Client: My target is a DUF695 domain-containing protein: MPEHALIAHFKLSDAGFGTPAERQDFMSLEPKLEAALKASGVGLFDGNEFGDGECVWYMYGPDADALFRVAEPIIREGRPRPGSFVVKRRGAPGDPEAKEETVQL

The starting design is a 66-residue minibinder: NKQIFPENPEPTRVLSIRPAETIGERARKYAGADKIVLNLGVPVSDARLAELLKDLDPSKIEVYHQ

Co-folded model of the target and the binder:
Amino acid sequence: MPEHALIAHFKLSDAGFGTPAERQDFMSLEPKLEAALKASGVGLFDGNEFGDGECVWYMYGPDADALFRVAEPIIREGRPRPGSFVVKRRGAPGDPEAKEETVQL
Amino acid sequence: NKQIFPENPEPTRVLSIRPAETIGERARKYAGADKIVLNLGVPVSDARLAELLKDLDPSKIEVYHQ
């Protein structure tokens, strides 16, 4: 099956990297997220990005819906601000037949 | 707290990347940024990293190993 992804975008409190406390809050949740994905067998956590007023989490597995089901409670623990969203990518990166669905948080 | 953040958030993207094979793809997304800061959570040789980043401007890239 094509590789799927779940890409969570958190809007930050500023236009840059967020405050140090915000960054720590997201980074401190990442071990819990990584462990949950591994324990459930739905995929893996690939890390984060910060910039342009957002924090992004990357997750990969065979089924984006399964990724979201496991990750959603932890994403909600991040208390996403208005404007935060998740992208479910159903297919490999750069594949023109890959379908993307955006879920507002 | 081992992820490195520049003091000035000018057009800069800070990435933490786990699998070595995704480094190139994720960094290329920000080829238009003024600066890319990579925080690598996996051992990657200098030669392998240069190959993964060969299409990017090296003057825009700072690399930190975690």
């Amino acid at each position: 099956m094509p590789e799927h992804a779940l890409i969570a975008h958190f809007k930050l409190s500023d236009a840059g990297f967020g405050t140090p406390a915000e960054r720590q809050d997201f980074m401190s949740l990442e071990p819990k997220l990584e462990a949950a994905l591994k324990a459930s067998g739905v995929g893996l956590f690939d890390g984060n990005e910060f910039g342009d007023g957002e924090c992004v989490w990357y997750m990969y597995g065979p089924d984006a819906d399964a990724l979201f089901r496991v990750a959603e409670p932890i994403i909600r623990e991040g208390r996403p601000r208005p404007g935060s969203f998740v992208v479910k990518r159903r297919g490999a990166p750069g594949d023109p037949e890959a379908k993307e669905e955006t879920v507002q948080l | 707290n081992k992820q490195i953040f520049p003091e000035n958030p000018e057009p800069t993207r800070v990435l933490s990347i786990r699998p070595a094979e995704t480094i190139g793809e994720r960094a290329r997304k920000y080829a238009g940024a003024d600066k890319i800061v990579l925080n690598l959570g996996v051992p990657v040789s200098d030669a392998r990293l240069a190959e993964l980043l060969k299409d990017l401007d090296p003057s825009k890239i700072e690399v930190y190993h975690q």

How does it sit?

Consultant: All structures and binding outcomes here are computed, not measured. The binder's first strand and following loop pair with a target strand, through backbone hydrogen bonds from Val14, Ser16 and Arg18 to target Phe50, Asn48 and Asp46. Binder Phe5 rests among target Phe17, Arg23, Met27 and Phe50, while binder Arg13, Arg18 and Arg26 form salt bridges with an acidic surface. This is our first baseline.

Client: Would the binder substitutions Gln3Val, Phe5Leu, Thr22Ser and Pro43Gly leave binding unaffected?

Consultant: No, predicted binding drops sharply. In the baseline, Gln3 and Thr22 hydrogen-bond to target Asn48 and Asp46, Phe5 covers a largely nonpolar patch, and Pro43 makes no lasting contact. The mutant cannot be placed reliably, so the cause stays open.

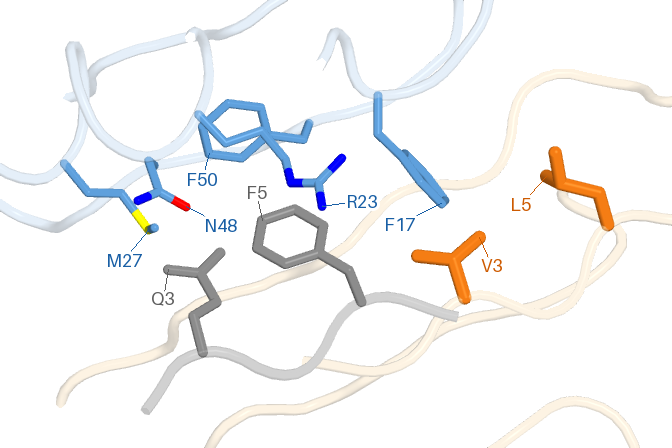
Phe5Leu and Gln3Val overlaid on the earlier pose, with old side chains gray, new ones orange, and target residues including Phe17, Met27 and Asn48 blue. Only one of the repeated predictions is pictured each time, with dashes for its possible hydrogen bonds; only those that persist from model to model count as bonds in the text.

Client: Is combining Ser16Met, Ile17Arg, Glu25Ala and Tyr30Arg beneficial, detrimental or neutral?

Consultant: Strongly detrimental, by prediction. Ser16 normally pairs with target Asn48, Ile17 grazes target Asp46, Glu25 meets target Pro93, and Tyr30 hydrogen-bonds to target Glu49. Without a trustworthy new pose, no single substitution can be blamed.

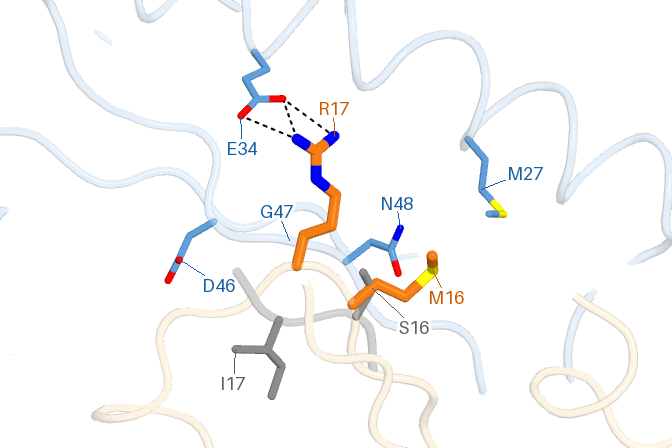
Ser16Met and Ile17Arg near target Asp46, Gly47 and Asn48.

Client: Does the mutant with Leu15Asn and Thr22Asn lose affinity?

Consultant: Yes, much predicted affinity is lost. Leu15 lies against target Glu49, and Thr22 bonds to target Asp46. Asparagine suits both strands and helices poorly, which may matter, but no dependable pose emerges.

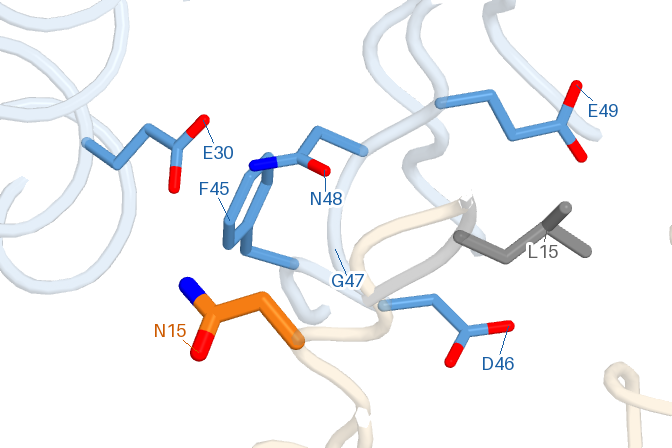
Leu15Asn overlaid on the earlier pose, near target Asn48 and Glu49.

Client: Is it true that Thr12Leu leaves binding unaffected?

Consultant: No, modelled binding drops. Thr12 touches target Phe17, while leucine's placement is uncertain. Perhaps the strand prefers a beta-branched residue, one that forks next to the backbone as threonine does.

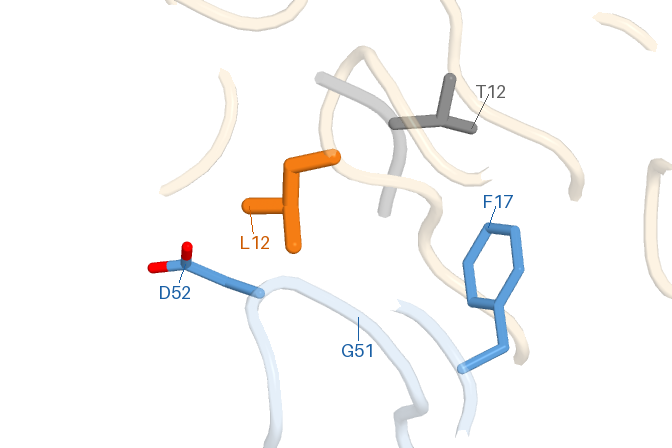
Thr12Leu beside target Phe17, Gly51 and Asp52.

Client: Which label fits Thr12Ile with Val14Ile?

Consultant: Neutral in the prediction, so the baseline stands. Ile14 keeps valine's contact with target Phe17 and backbone bond to target Phe50. Ile12 leaves that Phe17, and binder Arg13 loses its salt bridge to target Glu54.

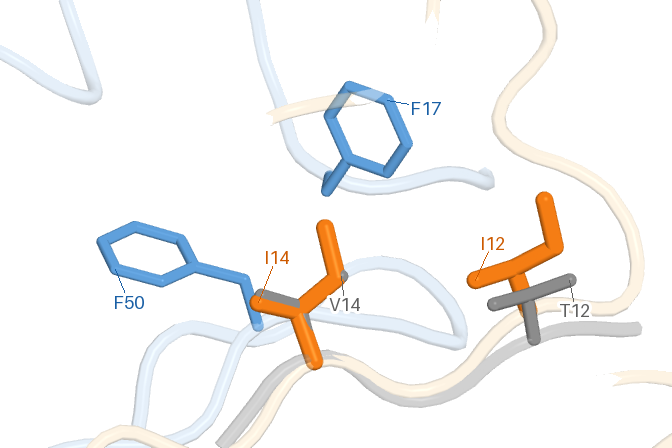
Val14Ile and Thr12Ile beside target Phe17 and Phe50.

Client: Does Phe5Asp lose affinity?

Consultant: Yes, the computed loss is large. No reliable pose results, but a small charged group probably cannot replace a ring nestled against target Phe17, Met27 and Phe50.

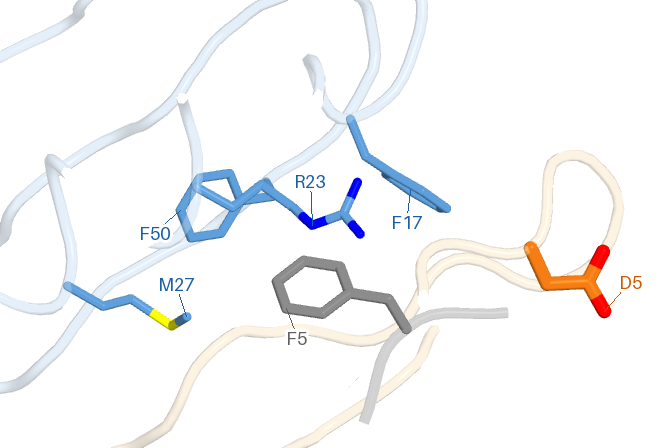
Phe5Asp overlaid on the earlier pose, among target Phe17, Arg23, Met27 and Phe50.

Client: Would Pro19Arg leave binding unchanged?

Consultant: No, predicted binding rises greatly, making this the baseline. Proline only rests on target Asp46. Arginine adds a salt bridge to target Glu3, packing against target Leu44 and Tyr60, and a backbone hydrogen bond to that Asp46. Proline lacks the amide hydrogen for such a bond, so the gain may come from backbone as well as side chain.

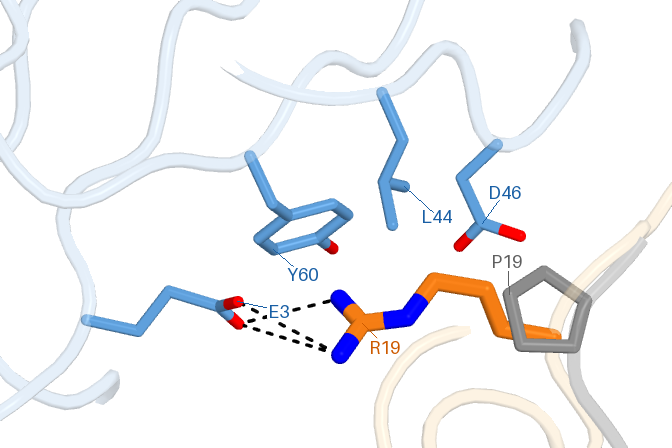
Pro19Arg among target Glu3, Leu44, Asp46 and Tyr60.

Client: How would you label Gln3Leu with Val14Ile?

Consultant: Beneficial, as modelled, and both carry forward. Position 3 trades target Met27 and Asn48 for packing against target Arg23 and Phe50, while Ile14 keeps valine's contacts. Leucine plausibly suits this greasy patch, though its effect is not isolated.

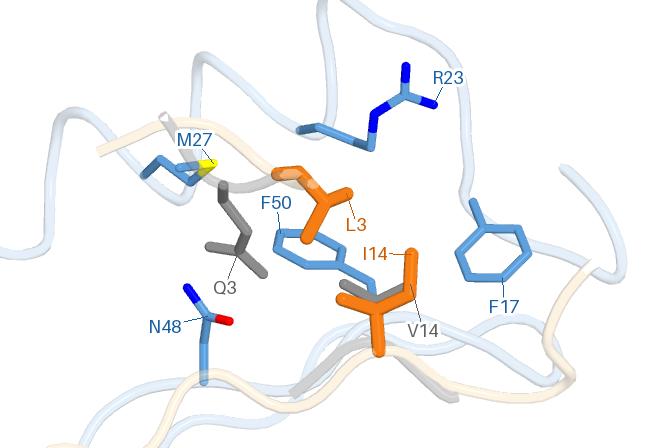
Val14Ile and Gln3Leu near target Phe17, Arg23 and Phe50.

Client: Does the mutant with Asn1Val, Arg13Met, Arg26Lys and Lys29Phe lose affinity?

Consultant: Yes, predicted affinity falls steeply. Met13 forfeits salt bridges to target Glu49, Asp52 and Glu54. Lys26 keeps the bridge to target Asp46 but loses arginine's other polar contacts, and Phe29 drops the hydrogen bond to target Tyr58. Position 1 stays peripheral. Lost charge pairing is a likely cause.

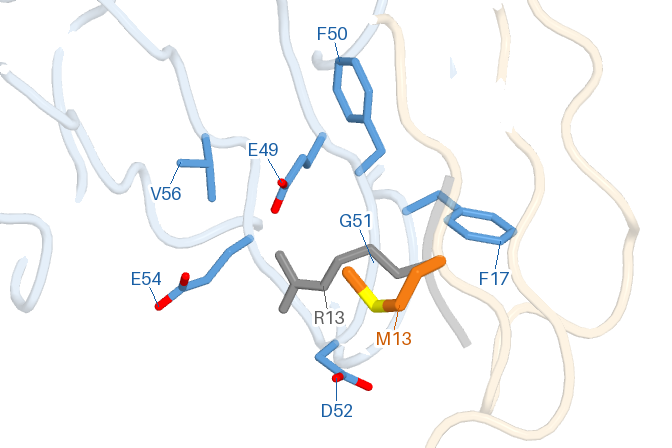
Arg13Met facing target Glu49, Asp52 and Glu54.

Client: Is binding unaffected by Thr12Val with Ile14Val?

Consultant: No, it is expected to drop. Both valines touch target Phe17, but binder Arg13 loses its salt bridge to target Glu49. That loss or the smaller side chain at 14 may be responsible.

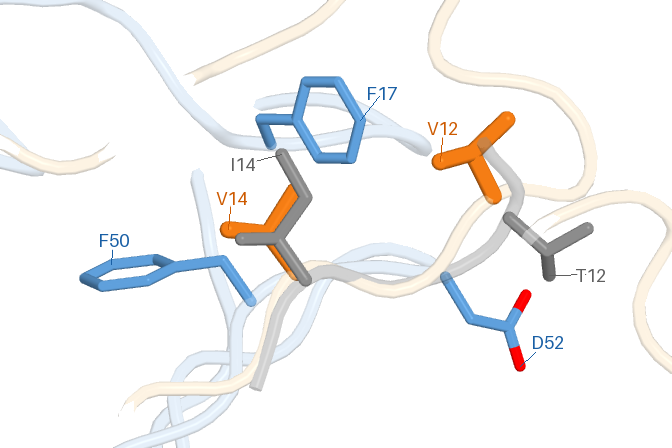
Ile14Val and Thr12Val near target Phe17, Phe50 and Asp52.

Client: Is Arg26Leu beneficial, detrimental or neutral?

Consultant: Severely detrimental in the model. Leucine still touches target Tyr58, but cannot reproduce the salt bridges to target Asp46 and Glu49 or the hydrogen bonds to the target backbone at Asp46 and Asn48. Arginine's charged tip, able to donate several hydrogen bonds, appears central here.

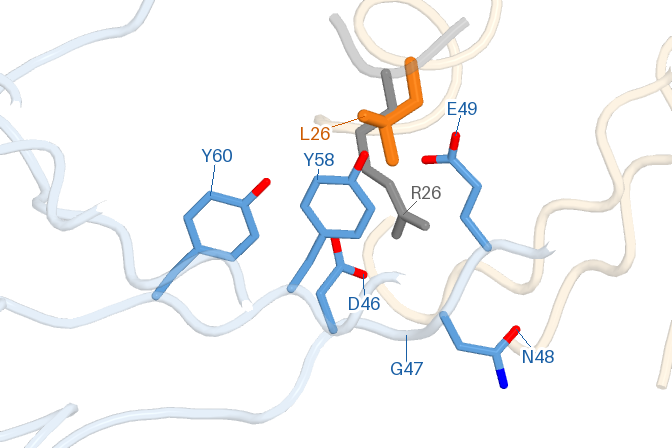
Arg26Leu among target Asp46, Asn48, Glu49 and Tyr58.

Client: Does Phe5Val cost affinity?

Consultant: No, predicted affinity is roughly preserved, and the baseline keeps Phe5. Valine gives up target Phe17 and Arg23, while binder Thr12 gains a backbone bond to target Asp52, possibly compensating.

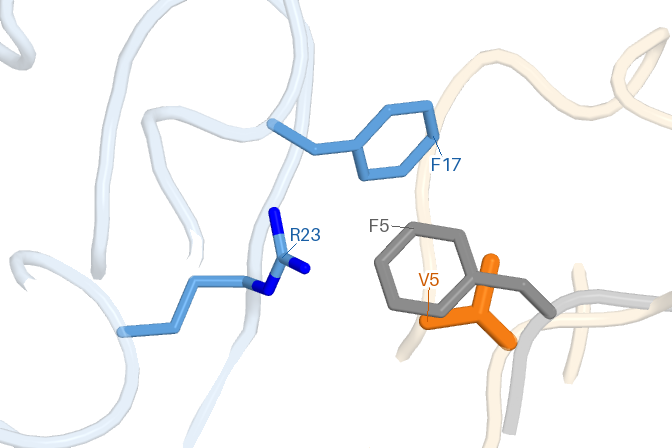
Phe5Val near target Phe17 and Arg23.

Client: Would Asn1Gln, Thr12Val, Glu25Arg and Ala33Tyr leave binding as it is?

Consultant: No, computed binding rises, and this becomes the baseline. Tyr33 reaches target Asp52 with a hydrogen bond unavailable to alanine, Val12 settles against target Phe17, and Gln1 stays free. Arg25 turns a salt bridge with target Arg89 into a like-charge encounter, so it may be a cost the others outweigh.

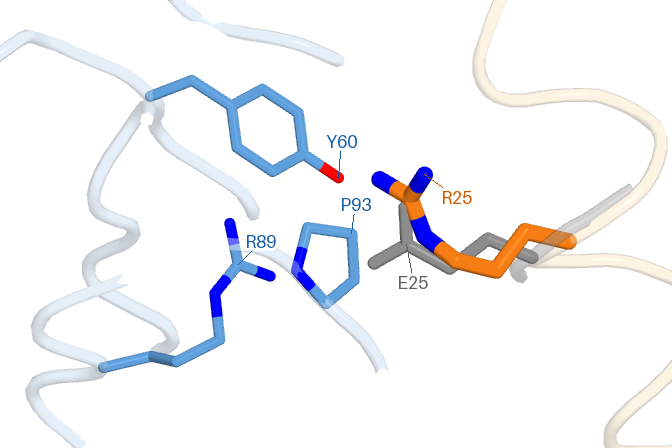
Glu25Arg near target Tyr60, Arg89 and Pro93.

Client: What label goes to Pro11Gly with Arg19Val?

Consultant: Beneficial, by prediction, and both join the baseline. Gly11 loses a faint touch on target Asp52. Val19 gives up target Glu3, Leu44 and Tyr60 but keeps its backbone bond to target Asp46, suggesting that bond matters more than arginine's charge. Local contacts do not explain the gain, though binder Leu3 and Phe5 recover nonpolar packing.

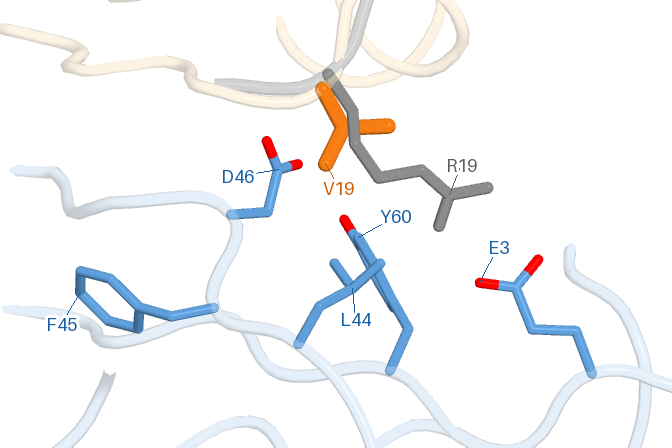
Arg19Val among target Glu3, Leu44, Asp46 and Tyr60.

Client: Does Phe5Glu with Ile17His lose affinity?

Consultant: Yes, modelled affinity falls heavily. Glu5 gains a salt bridge to target Arg23, and His17 hydrogen-bonds to target Asp46, which isoleucine only brushes. However, binder Arg18, Val19 and Arg26 each lose hydrogen bonding to that aspartate. Histidine may disrupt this network, and a charge against target Phe17 may also hurt.

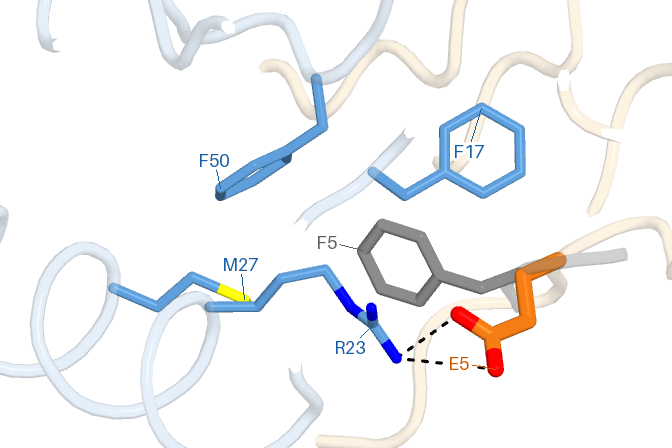
Phe5Glu among target Phe17, Arg23, Met27 and Phe50.

Client: Do Pro9Gly, Ile14Phe, Thr22Ser and Ser59Glu leave binding unaffected?

Consultant: No, predicted binding drops. Gly9 largely loses proline's packing against target Gly16 and Phe17, and binder Leu3 leaves target Met27 and Phe50. Phe14 and Ser22 retain the earlier hydrogen bonds, and position 59 stays off the interface. Looser loop packing could explain the decline.

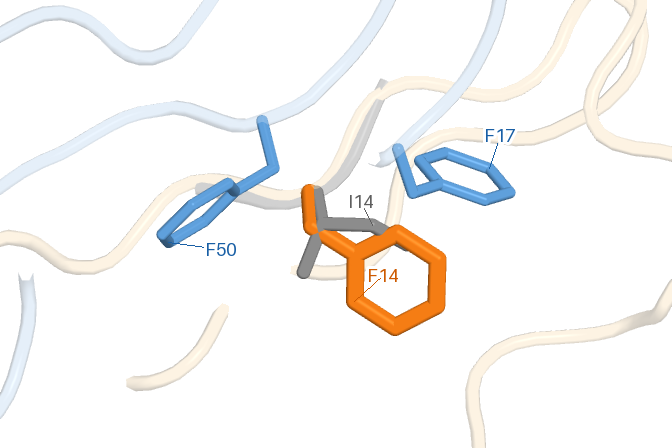
Ile14Phe beside target Phe17 and Phe50.

Client: Which design is best overall?

Consultant: The baseline reached with Pro11Gly and Arg19Val, predicted to bind far better than the start. Altogether it carries Asn1Gln, Gln3Leu, Pro11Gly, Thr12Val, Val14Ile, Pro19Val, Glu25Arg and Ala33Tyr.

Its sequence is: QKLIFPENPEGVRILSIRVAETIGRRARKYAGYDKIVLNLGVPVSDARLAELLKDLDPSKIEVYHQ

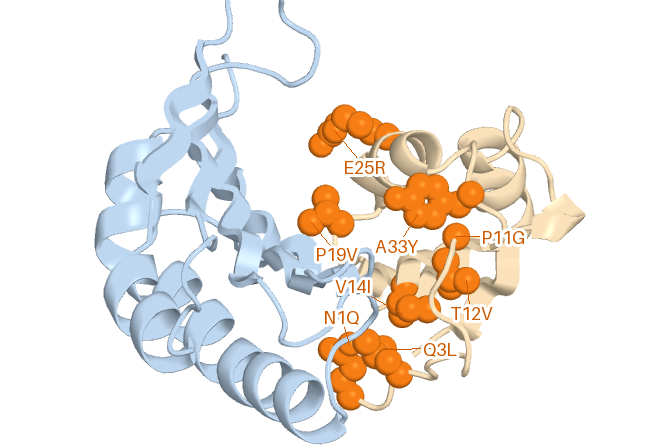
The final complex, with the target pale blue, the binder pale orange, and side chains that differ from the start as orange spheres.

Client: What does this target want from a binder?

Consultant: The predictions favor backbone pairing through binder positions 14, 16 and 18, and a residue at 19 whose backbone can donate a hydrogen bond to target Asp46. They favor arginines at 13 and especially 26 against the acidic surface, accompanied by Arg18 and hydrogen-bonding side chains at 22, 29, 30 and 33, although those are never varied alone.

Around target Phe17, Met27 and Phe50, they favor nonpolar packing from binder Leu3, Pro9 and Ile14, a beta-branched residue at 12, and phenylalanine at 5, where valine is tolerated in one background. They argue against acidic residues at 5, leucine at 12, proline at 19, and anything that strips the polar network around target Asp46 and Glu49.